Client: The target is an RGS domain-containing protein from Agamidae: MFTRAVSRLSRKRPPSEINDSDSKPSGSQSNLNGTTRWATSLENLLEDPEGVNRFREFLKREFSEENVLFWIACEEFKKIQDKKQMQTKANDIYMTFLSSKASYQVNVEGQSRLDESILEIPHPLMFQKLQDQIFNLMKYDSYSRFLKSDMFLKLKQAEEQEENSPDAQNAAKRVSRMYNT

The starting minibinder is: QEEEEAEKIFKKYFREIQEEIRKNGSKSEKILEIVEAMLEQLKKKNFSDSRYYRRALRIYFAAKKLLAQ

Consultant: All the structures and binding effects we discuss come from computation rather than measurement.

Client: The binder's Ile21, in helix 1, rests against the target's Glu62 and Phe63. Suppose I21Y were introduced. What would happen to binding?

Consultant: It would probably weaken sharply. No reliable bound arrangement emerges, perhaps because a tyrosine ring is too bulky for the space beside Phe63.

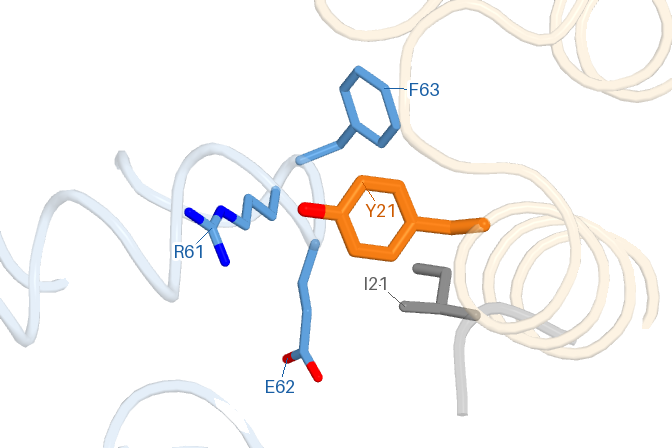
I21Y near the target's Arg61, Glu62 and Phe63, with the old side chain gray, the new one orange and target residues blue. Here and below, any dashes link polar atoms that lie close in one sampled model; a bond that most other predictions lack is treated as absent in the text.

Client: Gln18, on the same helix, lies against the target's Arg145. What happens to binding in the Q18E variant?

Consultant: It likely goes far down, with no dependable pose. Glutamate might seem a partner for Arg145, but the target's Glu62 and Asp141 are also nearby and may repel it.

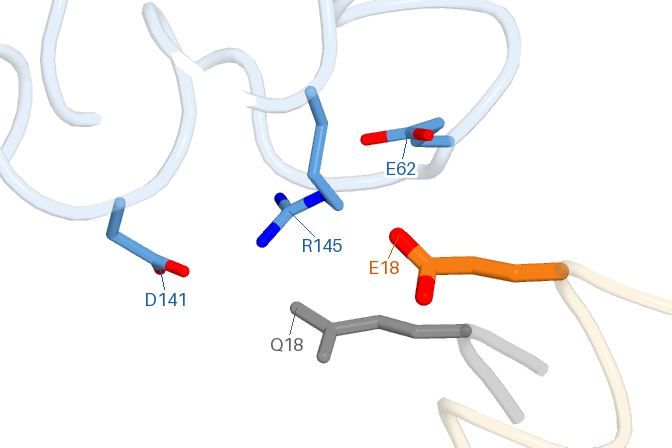
Q18E with the target's Glu62, Asp141 and Arg145.

Client: The binder's loop residue Ser26 grazes the target's Arg61 and Phe63. Arg58, in helix 3, forms a salt bridge with the target's Glu66 and leans on Tyr104. Is binding lost with S26Q+R58I?

Consultant: Yes, predicted binding declines steeply, and the binder cannot be placed with confidence. Isoleucine cannot make that salt bridge, a plausible cause, though Gln26 may contribute.

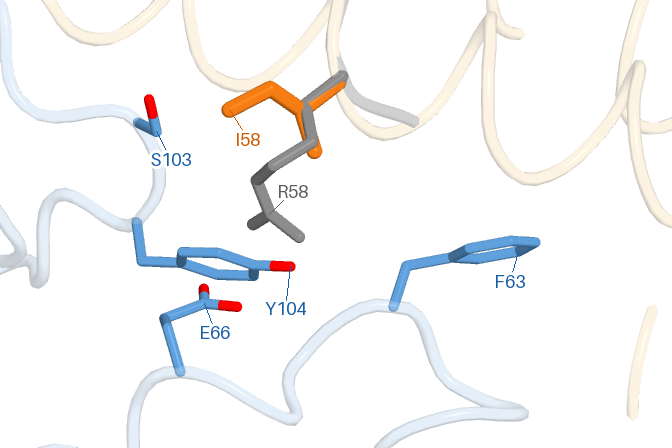
R58I, overlaid on the earlier pose, with the target's Phe63, Glu66, Ser103 and Tyr104.

Client: Back to Gln18, against the target's Arg145. Does Q18R reduce binding?

Consultant: No, it is predicted to increase it, and this candidate becomes the current lead. Arg18 contacts the target's Glu62 and Arg145 and forms a salt bridge with Asp141, which may outweigh the like charge of Arg145. Elsewhere, the binder's Arg55 gains a hydrogen bond to the target's Ser64, while Tyr52 and Arg54 lose theirs to the target's Asn107 and Gln105.

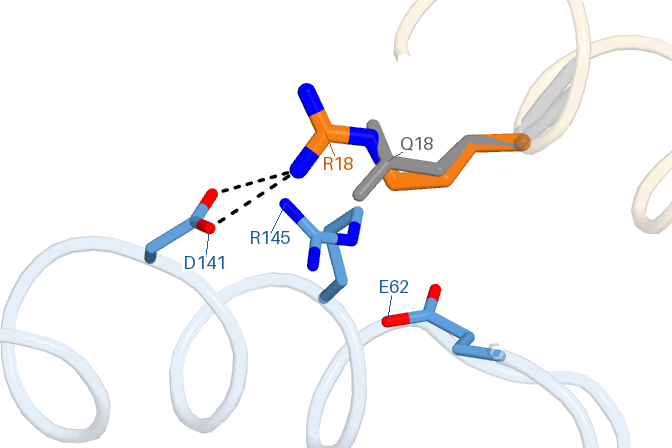
Q18R, with the old binder overlaid on the new pose, beside the target's Glu62, Asp141 and Arg145.

Client: So Arg18 now pairs with Asp141, while Arg51, in helix 3, hydrogen-bonds to the target's Asn107 and the Val108 backbone. Suppose we introduced R18L+R51M?

Consultant: Binding would likely improve, so both carry into the current lead. Leu18 lies against the target's Glu62 and Arg145, Met51 settles against Gln105 and Asn107, and the hydrogen bonds from the binder's Tyr52 and Arg54 return. Nonpolar chains can cover the carbon portions of polar residues, and leucine removes the repulsion with Arg145. Either substitution could account for the gain.

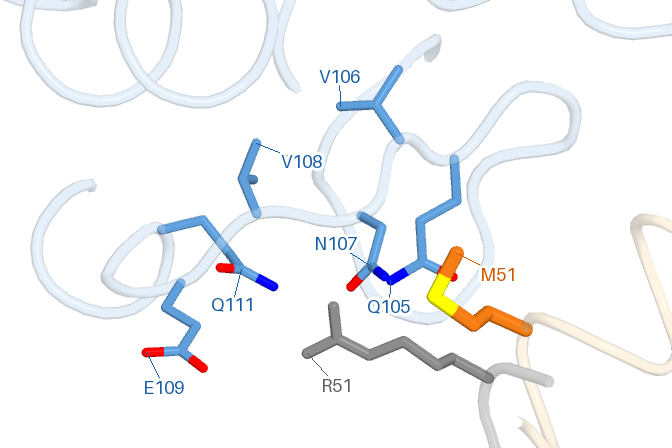
R51M with the target's Gln105, Val106, Asn107, Val108, Glu109 and Gln111.

Client: Leu18 touches the target's Glu62 and Arg145, and the binder's Ala63, in helix 3, just brushes the target's Phe63. What happens with L18R+A63W?

Consultant: Binding likely drops a long way, and no trustworthy pose remains. Arg18 was accommodated earlier, so I suspect tryptophan crowds the target's Phe63, but this pair cannot establish that.

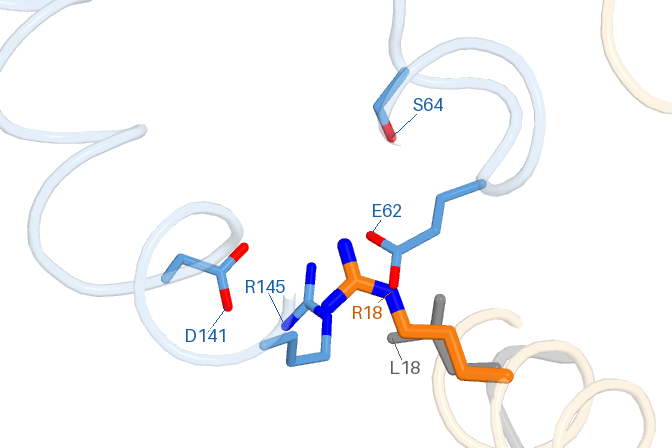
L18R, overlaid on the earlier pose, with the target's Glu62, Ser64, Asp141 and Arg145.

Client: The binder's Ile21 and its helix 3 residue Ala62 both contact the target's Phe63. Is binding lost with I21V+A62E?

Consultant: No, a gain is predicted, and the current lead takes both. Val21 only skims the target's Arg61 and Phe63, while the binder's new Glu62 still lies against Phe63. Valine may ease crowding, or glutamate's longer chain may cover the ring better, but the contacts give no clear explanation.

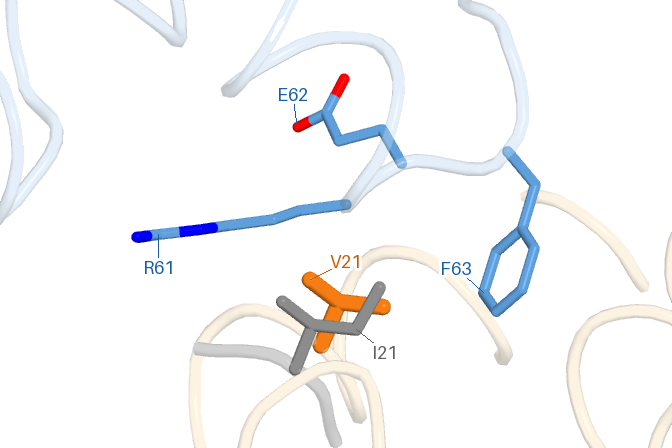
I21V with the target's Arg61, Glu62 and Phe63.

Client: In this lead, Leu18 rests on the target's Glu62. Does L18R alone reduce binding?

Consultant: Yes, it is expected to reduce it. Arg18 sits against the target's like-charged Arg145, this time without a salt bridge to Asp141. The binder's Ser26 also trades its hydrogen bond to the target's Arg61 backbone for contact with Phe63. Leucine seems preferable here, probably because it brings no charge.

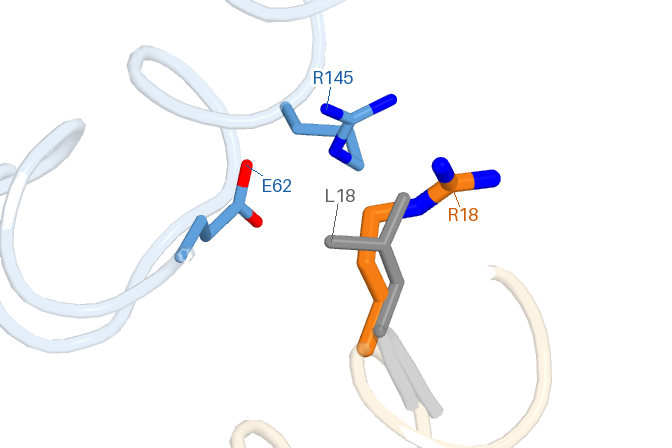
L18R with the target's Glu62 and Arg145.

Client: The binder's loop residue Ser28 has no consistent contact with the target. Suppose S28W were introduced?

Consultant: Binding would probably weaken greatly. Trp28 scarcely reaches the target's Phe63, while the binder's Ser26 loses its hold on Arg61 and Leu66 comes off Phe63. The large ring seems to disturb its neighbors and offer little in return.

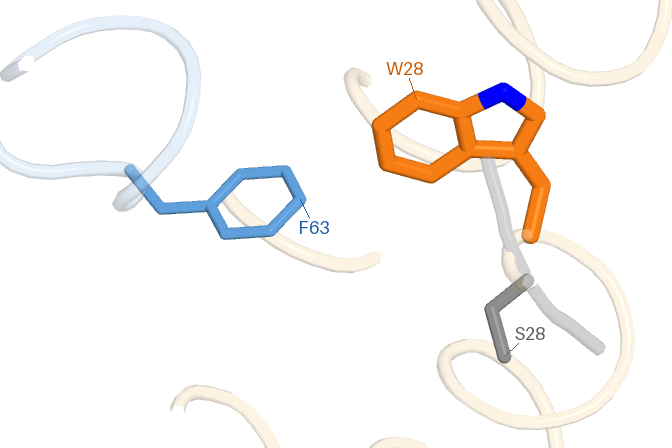
S28W with the target's Phe63.

Client: Glu3, in helix 1, makes no lasting target contact. Arg58 pairs with the target's Glu66, hydrogen-bonds to the Ser103 backbone and touches Tyr104. What happens with E3K+R58K?

Consultant: Binding likely falls heavily. Neither lysine engages the target steadily, and the pose shifts, separating the binder's Met51, Tyr52 and Ala63 from the target's Gln105, Asn107 and Phe63, respectively. Positive charge alone may not replace arginine's broad hydrogen-bonding tip, although Lys3 could share the blame.

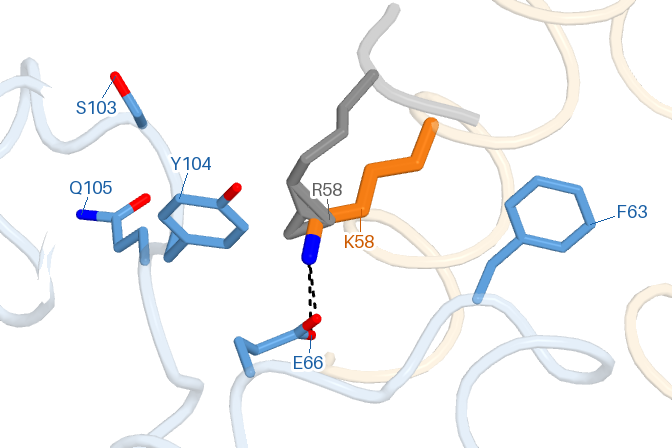
R58K with the target's Phe63, Glu66, Ser103, Tyr104 and Gln105.

Client: Phe14, in helix 1, lightly touches the target's Glu62, Phe63 and Ser64. Leu66, in helix 3, sits against Phe63. Is binding lost with F14L+L66K?

Consultant: Yes, the modelled decline is large. Leu14 has no steady target contact, Lys66 still meets Phe63, and the binder's Ser26 loses its hydrogen bond to Arg61. Shrinking one hydrophobic residue and charging another may both spoil the surroundings of Phe63.

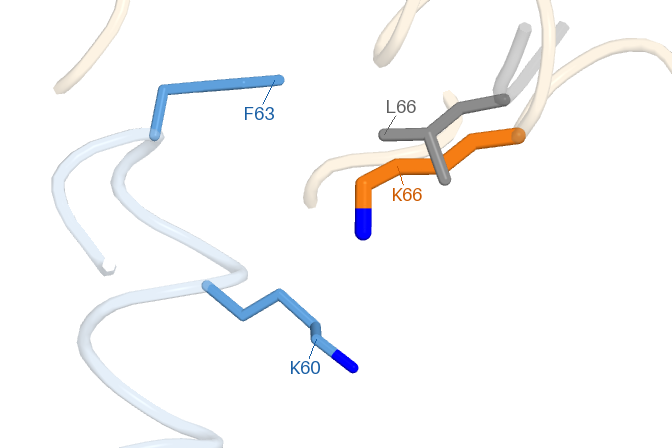
L66K with the target's Lys60 and Phe63.

Client: Glu7, in helix 1, grazes the target's Asn107, and Leu18 contacts the target's Glu62. Does E7D+L18E reduce binding?

Consultant: Yes, a severe reduction is predicted, with no credible pose. This echoes Q18E and fits repulsion from the target's nearby acids, though the effect of Asp7 is not separated.

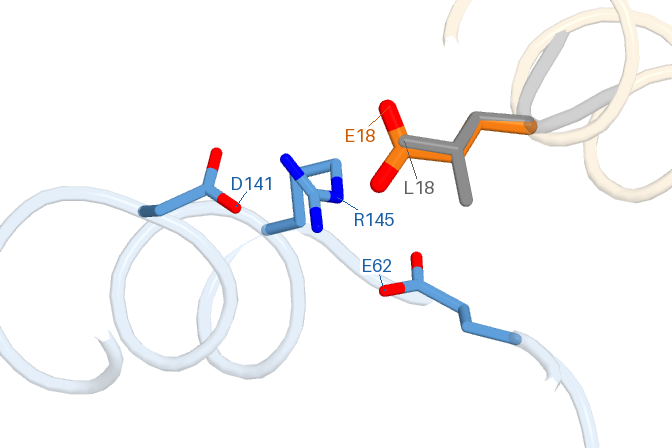
L18E, overlaid on the earlier pose, with the target's Glu62, Asp141 and Arg145.

Client: Phe14 skims the target's Glu62, Phe63 and Ser64, and Val21 skims Arg61 and Phe63. Suppose we introduced F14D+V21I?

Consultant: Binding would probably be much weaker. Ile21 regains contact with Phe63, but Asp14 makes no steady contact. The binder's Arg55 gains a hydrogen bond to the target's Phe63 backbone, while Arg58 loses its bond to Ser103. Earlier leads carried Ile21, so exchanging an aromatic ring for an acid is the likelier cause.

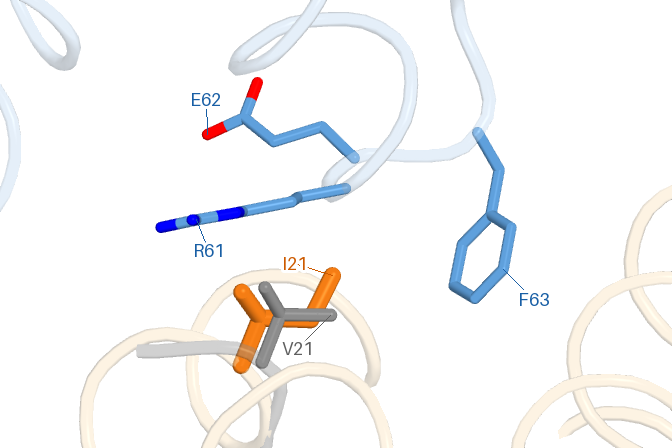
V21I with the target's Arg61, Glu62 and Phe63.

Client: Glu7 just reaches the target's Asn107, and Met51 lies along Gln105 and Asn107. What happens with E7Q+M51Q?

Consultant: Binding likely goes down substantially. Gln7 keeps the faint contact, but Gln51 retains only Gln105, and the binder's Ser26 loses its hydrogen bond to Arg61. Methionine may cover this target loop better, though losing the charge at binder position 7 could also matter.

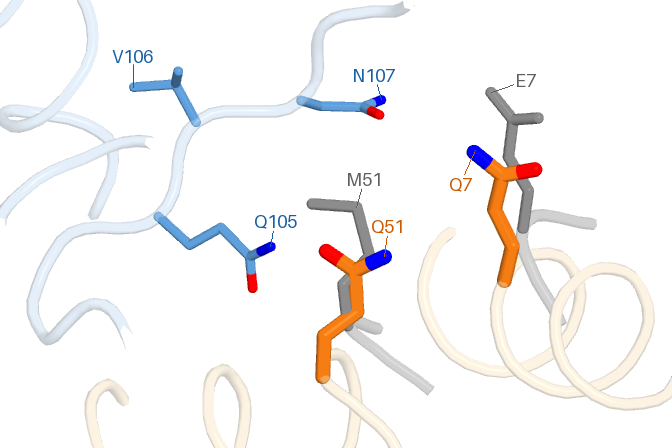
E7Q+M51Q with the target's Gln105, Val106 and Asn107.

Client: Take Glu7 again, at the edge of Asn107, with Ile59, which contacts the target's Phe63 from helix 3. Is binding lost with E7R+I59L?

Consultant: Yes, it is expected to decline drastically, and the binder's placement becomes uncertain. Leucine branches differently and may fit Phe63 poorly, or the charge reversal may hurt near the binder's own helix 3 arginines.

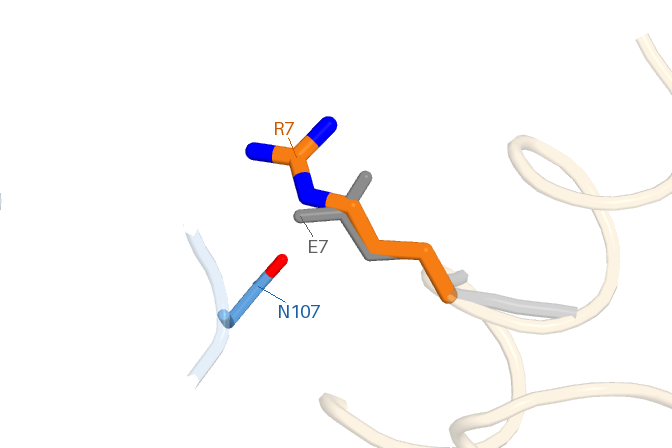
E7R, overlaid on the earlier pose, with the target's Asn107.

Client: Ser26 touches the target's Arg61 and hydrogen-bonds to its backbone. Tyr52, in helix 3, hydrogen-bonds to Asn107. Does S26D+Y52H reduce binding?

Consultant: No, predicted binding roughly holds, and the current lead stays. Both hydrogen bonds go, but Asp26 remains against Arg61 and His52 brushes Asn107. Attraction between aspartate and arginine might compensate, although no salt bridge appears.

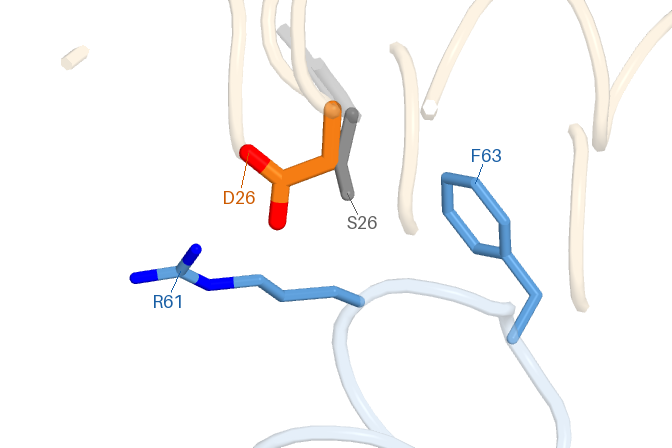
S26D with the target's Arg61 and Phe63.

Client: With Ser26 bonded to the target's Arg61 and the binder's Glu62 against the target's Phe63, suppose S26V+E62A were introduced?

Consultant: Binding would probably weaken considerably. Val26 still touches Arg61, without the hydrogen bond, and Ala62 still touches Phe63. The previous candidate managed without that bond, so it is unlikely to explain everything. Valine may suit the loop poorly, or the binder's glutamate may matter more than its contacts suggest.

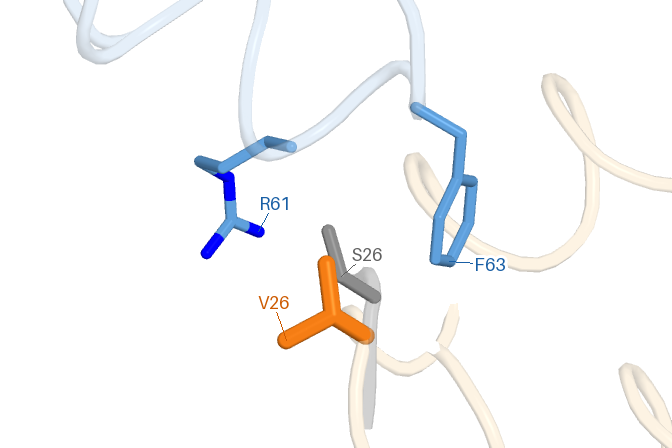
S26V with the target's Arg61 and Phe63.

Client: Phe14 lightly contacts the target's Glu62, Phe63 and Ser64, and Leu18 rests on that same Glu62. What happens with F14N+L18K?

Consultant: Binding likely goes far down. Asn14 has no steady contact, and Lys18 forms a salt bridge with the target's Glu66 in a shifted pose. The binder's Val21 now meets the target's Glu62 and Phe63, and Tyr52 bonds to the Ser100 backbone, but Ser26 loses its hydrogen bond and Met51 leaves Gln105 and Asn107. The new contacts apparently cannot repay those losses.

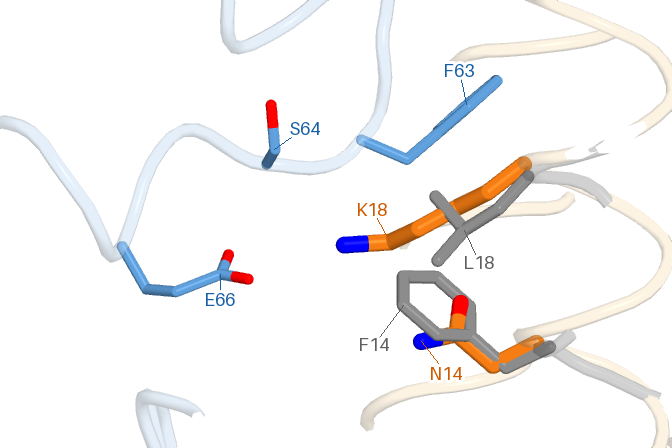
F14N+L18K, with the old binder overlaid on the new pose, beside the target's Phe63, Ser64 and Glu66.

Client: Which design comes out best overall?

Consultant: The one carrying Q18L+I21V+R51M+A62E. It has a confidently modelled interface and is predicted to bind far better than the start. Its sequence is: QEEEEAEKIFKKYFREILEEVRKNGSKSEKILEIVEAMLEQLKKKNFSDSMYYRRALRIYFEAKKLLAQ

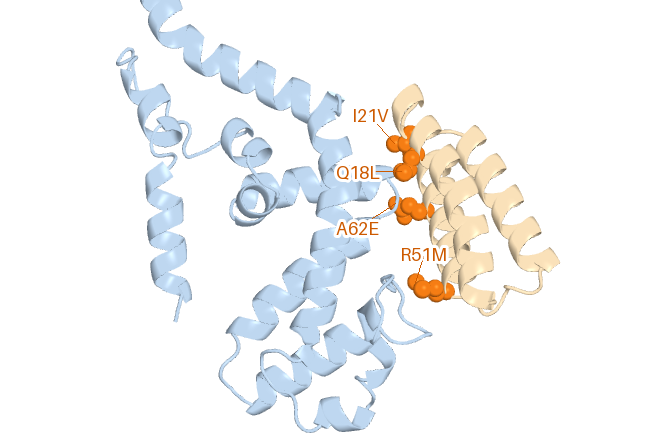
The final complex, with the target pale blue, the binder pale orange and side chains that differ from the start as orange spheres.

Client: What does this target want from a binder?

Consultant: The predictions favor a snug, mostly hydrophobic cradle for the target's Phe63, formed by the binder's Ile17, Ile31, Ile59, Glu62, Ala63 and Leu66, with Phe14 and a small Val21 alongside.

They also favor arginines on helix 3: Arg55 and Arg58 pair with the target's Glu66 and bond to Ser64 and Ser103, respectively, while Arg54 bonds to Ser100 and Gln105. Uncharged Leu18 suits the target's Glu62, and Met51 suits Gln105 and Asn107. The binder's Ser26 and Tyr52 add hydrogen bonds, though aspartate and histidine together serve about as well.

The clearest things to avoid are bulky aromatics at binder positions 21 and 28 and an acid at 18. Replacing Phe14, Arg58 or Glu7, enlarging Ala63, or altering Ile59 or Leu66 also looks unfavorable, but that evidence comes only from paired substitutions.